# Editing a nanobody against a bacterial TNase-like protein

A helical lysine, within reach of both backbone and charged groups of the nanobody, marks this site on a bacterial TNase-like domain-containing protein. Around it lie a largely hydrophobic helical surface and a short loop. Nothing here has been assayed; all structures and effects on binding are computed predictions.

Target sequence: MLLELLLVISVIDGDTVKVLDKNNKQITVRLASIDAPERKQPFGTKSKRMLANLIGNKRVDLDCPKKDRYQRQICTITLNGVDINLKMVAKGGAWVYRQYYSGVNYIAVENFAKKNKIGLWHTSEYAAVPPWKWRKNKKNR

Starting nanobody: EVQLVESGGGVVQPGGSLRLSCVASRIDVFFYYWAWYRQTPGNQRDWLATITYTGGEAYADSVKGRFTVSRDNAKNTVYLQMNSLRPEDTALYYCRDGAFDYWGQGTLVTVSS

Numbering is sequential along each chain and follows no antibody scheme. Initially, the binder's CDR3 meets that lysine, target Lys87, and the hydrophobic surface near target Phe112. CDR1 reaches target Val82 and Val109, while CDR2 and framework Trp47 meet the loop at target Asn80. Each step is compared with the baseline, the best design up to that point.

## 1. Y53I/F100L

In the Y53I/F100L variant, predicted recognition of the target is far poorer. In the baseline, CDR2 Tyr53 rests on target Asn105, and CDR3 Phe100 sits among target Ala90, Val109, Phe112 and Ile118. Leucine may fill that hydrophobic patch less fully, but the variant cannot be placed reliably and neither edit is isolated.

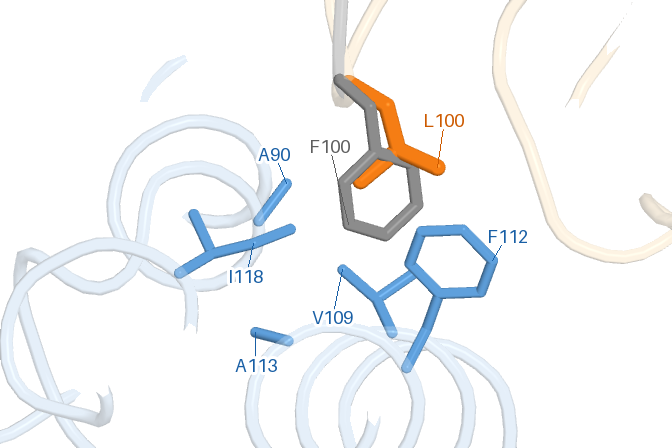
F100L beside target Ala90, Val109, Phe112 and Ile118, with the old side chain gray, the new one orange and target residues blue. Each close-up shows one of several predicted models, with close polar atoms joined by dashes; the description keeps to bonds found in a majority of the models.

## 2. T50Y/D101L/Y102D

The binder with T50Y/D101L/Y102D is expected to bind far less avidly than the baseline. CDR2 Thr50 originally hydrogen-bonds to the backbone of target Asn80. In CDR3, Asp101 pairs with target Lys87 and Lys91, and Tyr102 lies against target Phe112. The edits put all these interactions at risk, although no dependable model of the complex shows which matters most.

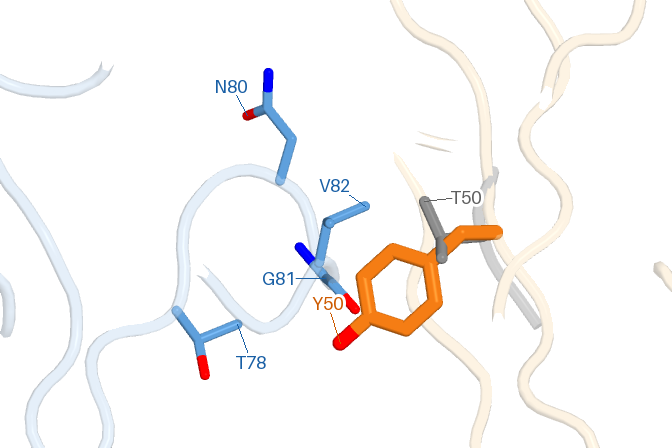
T50Y, overlaid on the earlier pose, near target Asn80, Gly81 and Val82.

## 3. F100S/D101Y

Should F100S/D101Y be made, recognition is predicted to deteriorate sharply. The binding geometry is again uncertain. Serine probably leaves the patch around target Phe112 poorly covered, while tyrosine lacks the charge to pair with target Lys87 and Lys91. The starting design remains the baseline.

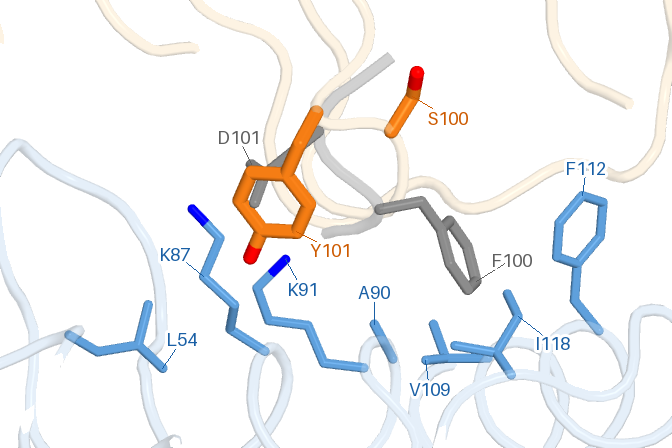
F100S/D101Y, overlaid on the earlier pose, with target Lys87, Lys91, Val109 and Phe112.

## 4. T52S

Compared with the baseline, the binder carrying T52S shows a gain in predicted affinity. CDR2 Thr52 only grazes target Gly81, and serine, smaller by a methyl group, makes no lasting contact. Elsewhere, the backbone of binder Phe31 gains a hydrogen bond to target Asn105, so the benefit may be indirect. T52S is carried forward.

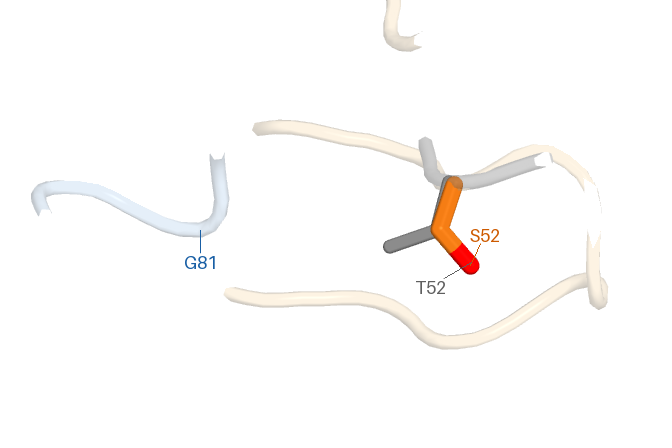
T52S beside target Gly81.

## 5. Y53P

Y53P appears inconsequential for modelled binding. Proline rests against target Asn105 as tyrosine does, suggesting that this CDR2 position needs no aromatic ring. That points tentatively to F100L as the cause of the loss in step 1, although isoleucine need not behave like proline. The edit is not kept.

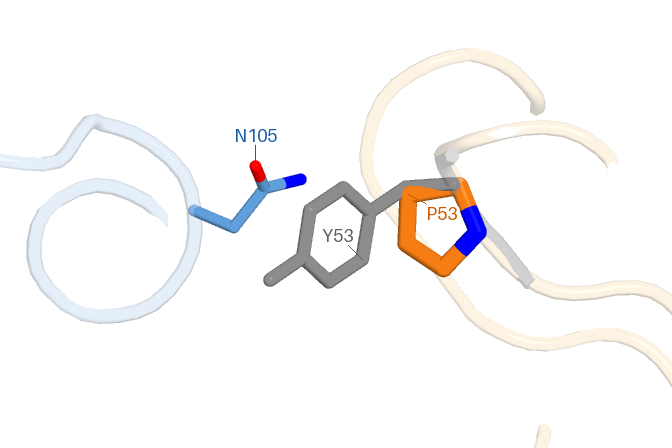
Y53P beside target Asn105.

## 6. R26F/T50N

In the R26F/T50N variant, computed recognition is much poorer. CDR1 position 26 only brushes target Phe112 with either side chain. Binder Asn50 keeps the hydrogen bond to the target Asn80 backbone but loses contact with Gly81. Binder Trp47 also releases target Asn80, and binder Phe31 loses its new hydrogen bond. A disturbed fit against the target loop is plausible, but the edits are not separated, and both are dropped.

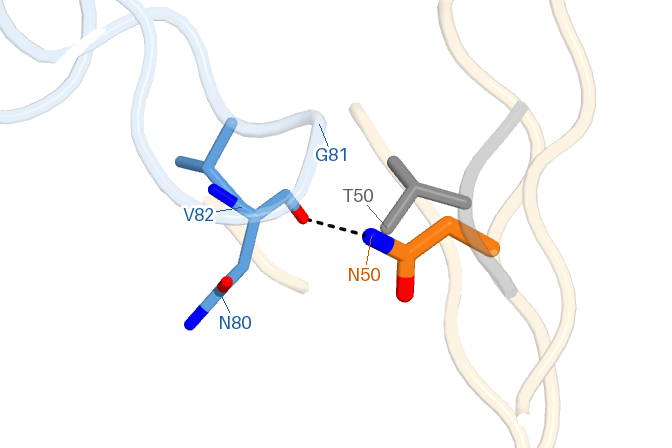
T50N beside target Asn80, Gly81 and Val82.

## 7. D28E/G98E/A99L

The binder with D28E/G98E/A99L is predicted to bind far more avidly than the baseline. In CDR1, Glu28 forms a salt bridge with target Lys115, where the shorter aspartate has no stable contact. In CDR3, Glu98 retains glycine's backbone hydrogen bond to target Lys87, adds a salt bridge to it and touches target Val82. Leu99 packs against target Leu86, Lys87, Ala90 and Val109, a surface that alanine scarcely reaches.

CDR1 contacts also shift: Tyr32 gains a hydrogen bond to target Asn105, while Phe31 loses its own and Tyr33 leaves target Leu86. Added charge pairing and hydrophobic burial probably explain the gain, though no single edit can be credited. All three enter the baseline.

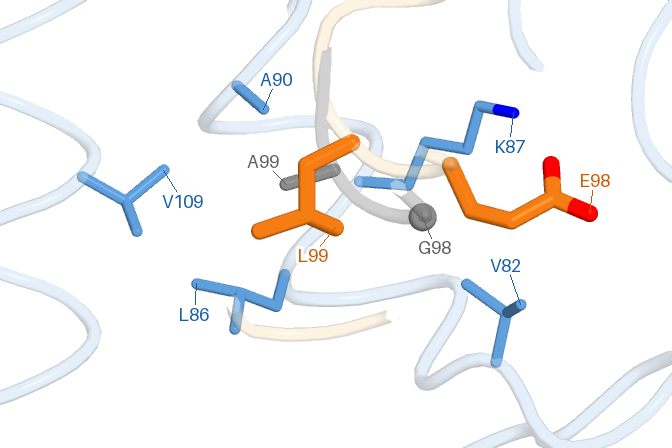
G98E and A99L with target Val82, Leu86, Lys87, Ala90 and Val109.

## 8. Y33S

With Y33S, recognition is expected to deteriorate. The ring of CDR1 Tyr33 covers target Gly81, Val82 and Asp83, whereas serine makes no persistent contact. Binder Tyr32 also releases target Asn105, and binder Glu98 loses its salt bridge. New contacts from binder Phe31 and Tyr53 apparently do not compensate, so tyrosine stays.

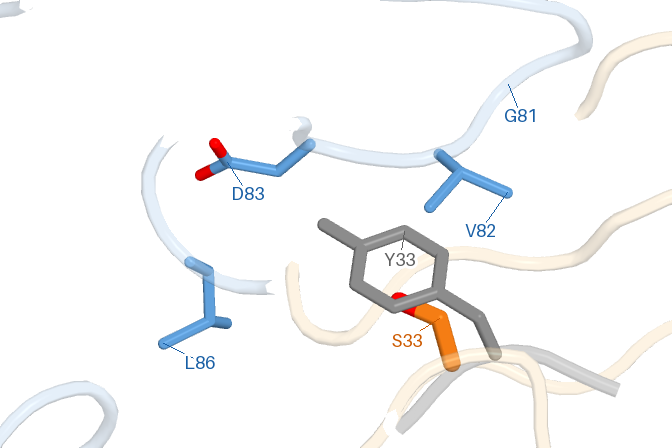
Y33S with target Gly81, Val82, Asp83 and Leu86.

## 9. L99Y/F100Y

Relative to the baseline, the binder carrying L99Y/F100Y shows a large loss of predicted affinity. In CDR3, Tyr99 keeps leucine's partners and adds target Val82, while Tyr100 trades packing against target Val109 for a hydrogen bond to its backbone. At target Asn105, binder Phe31 replaces Tyr32 as the hydrogen-bond partner. These contacts do not explain so large a loss; crowding or burial of polar hydroxyls may contribute. Neither edit is retained.

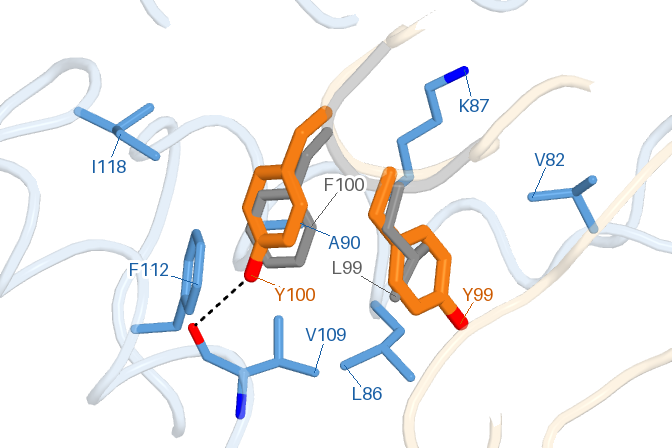
L99Y/F100Y with target Leu86, Ala90, Val109, Phe112 and Ile118.

## 10. T50S

T50S appears neutral for predicted binding. Serine preserves the hydrogen bond to the target Asn80 backbone but gives up packing against Gly81, and binder Tyr53 and Leu99 lose touch with target Asn105 and Val109, respectively. A small hydroxyl side chain seems sufficient, so the lost Gly81 contact alone is unlikely to explain step 6. The baseline keeps threonine.

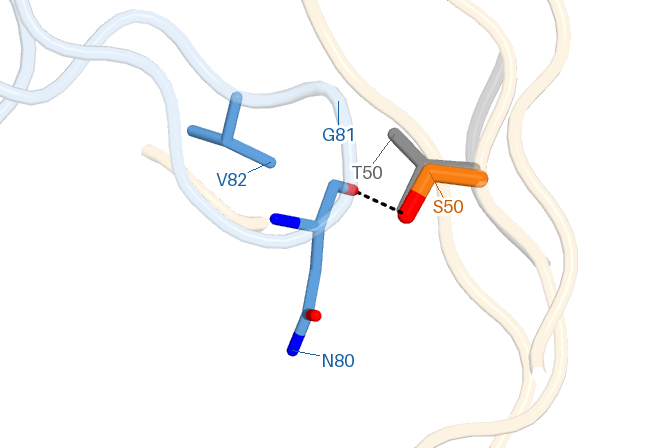
T50S beside target Asn80, Gly81 and Val82.

## 11. E28Y/Y33T

In the E28Y/Y33T variant, modelled recognition is poorer. Binder Tyr28 loses the salt bridge to target Lys115, and binder Thr33 only skims target Gly81 and Val82. Neighbouring contacts rearrange, with binder Tyr32 again leaving target Asn105. The result agrees with step 8 on the value of Tyr33, although the lost charge may also count. Both edits are set aside.

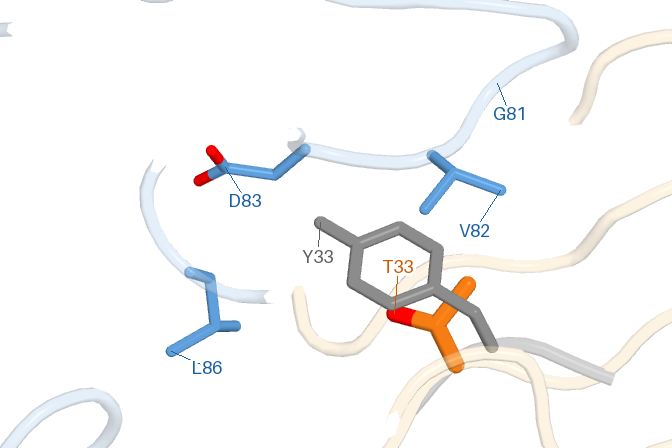
Y33T with target Gly81, Val82, Asp83 and Leu86.

## 12. R96Q/E98I

The binder with R96Q/E98I is expected to bind much less avidly than the baseline. In CDR3, Gln96 removes a positive charge near target Lys87, which in principle relieves repulsion. Ile98 keeps the backbone bond to that lysine and the contact with target Val82, but cannot form a salt bridge. Binder Asp101 also loses its pairing with target Lys91. Weaker engagement of the lysines is a likely cause, though Arg96 may have a structural role. The baseline stands.

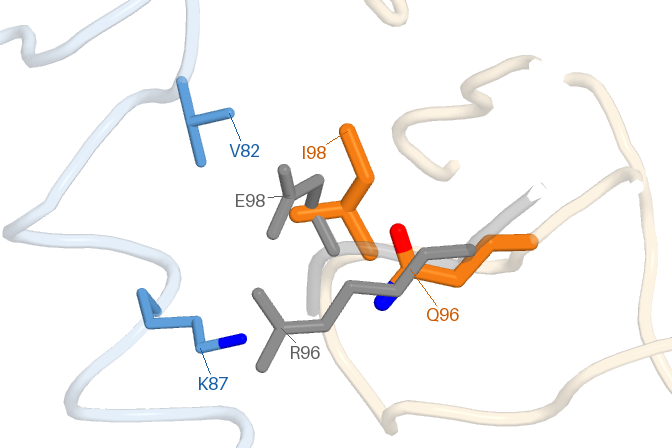
R96Q/E98I with target Val82 and Lys87.

## 13. V29I/F31I

Should V29I/F31I be made, recognition is predicted to improve. In CDR1, Ile29 keeps valine's contact with target Phe112 and extends to target Val109. Position 31 has no stable contact before or after. Binder Leu99 and Phe100 cease to touch Val109, and binder Tyr53 leaves target Asn105. Better hydrophobic coverage by Ile29 may be responsible, but an indirect effect of F31I cannot be excluded. Both edits join the baseline.

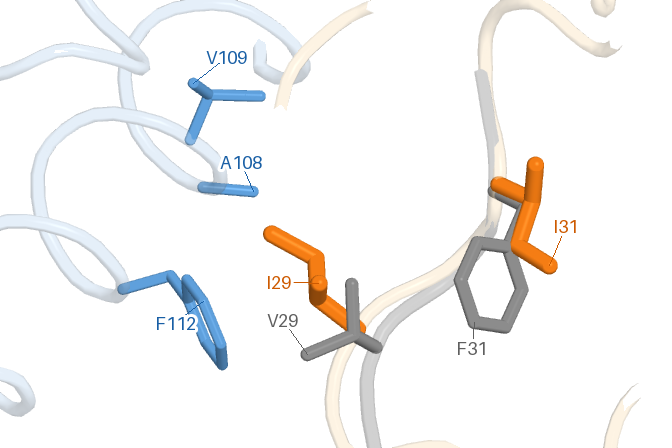
V29I/F31I with target Ala108, Val109 and Phe112.

## 14. Y32V/Y33D

Against the baseline, the binder carrying Y32V/Y33D shows a loss of computed affinity. In CDR1, Val32 loses tyrosine's contacts with target Asn105 and Val109. Asp33 exchanges ring packing for a hydrogen bond to the backbone of target Asp83, possibly bringing like charges together. Binder Ile29 also leaves its hydrophobic partners, and new contacts from binder Ile27, Ile31 and Tyr53 seem not to make up the difference. The edits are discarded.

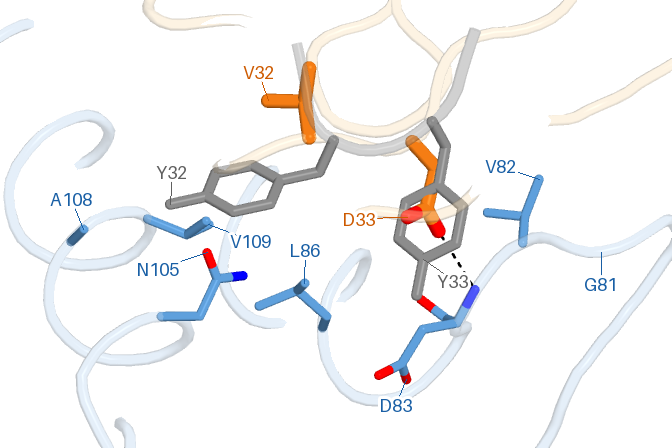
Y32V/Y33D with target Gly81, Val82, Asp83, Asn105 and Val109.

## 15. Y32L/A58S

Y32L/A58S appears to leave predicted binding about the same. CDR1 Leu32 still touches target Asn105, without the hydrogen bond or the contact with target Val109. CDR2 position 58 remains at the fringe of target Asn80 and Gly81. The Tyr32 hydrogen bond therefore seems dispensable. Neither edit is adopted.

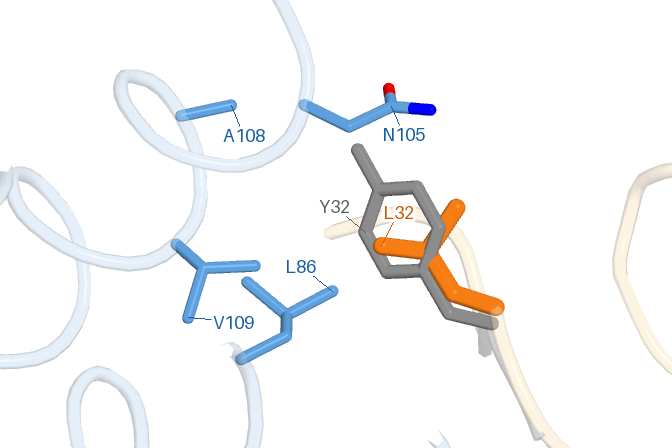
Y32L with target Leu86, Asn105, Ala108 and Val109.

## Final design and site preferences

The best design overall is D28E/V29I/F31I/T52S/G98E/A99L, which is predicted to bind far better than the starting nanobody and has a confidently modelled interface.

Final sequence: EVQLVESGGGVVQPGGSLRLSCVASRIEIFIYYWAWYRQTPGNQRDWLATISYTGGEAYADSVKGRFTVSRDNAKNTVYLQMNSLRPEDTALYYCRDELFDYWGQGTLVTVSS

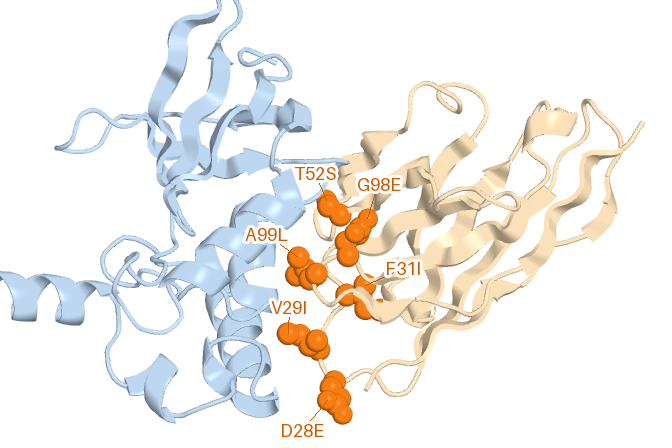
The final complex, with the target pale blue, the binder pale orange and side chains that differ from the start as orange spheres.

The predictions favor a CDR3 that combines acidic and hydrophobic side chains. Glu98 and Asp101 pair with target Lys87, and Asp101 also with target Lys91. Between them, Leu99 lies against target Leu86 and Lys87, and Phe100 against target Ala90, Phe112 and Ile118.

In CDR1, they favor an aliphatic residue at 29 against target Val109 and Phe112, and tyrosine at 33 over the target loop. Glu28 ends up against Phe112, without its earlier salt bridge. CDR2 position 50 suits a small hydroxyl side chain that bonds to the target Asn80 backbone, alongside framework Trp47. Binder positions 32 and 53 are more permissive, accepting leucine and proline, respectively.

The predictions disfavor small polar residues at binder position 33. On the evidence of combined edits, they also argue against removing the CDR3 acids, shrinking Phe100, placing tyrosines at both 99 and 100, or enlarging residue 50.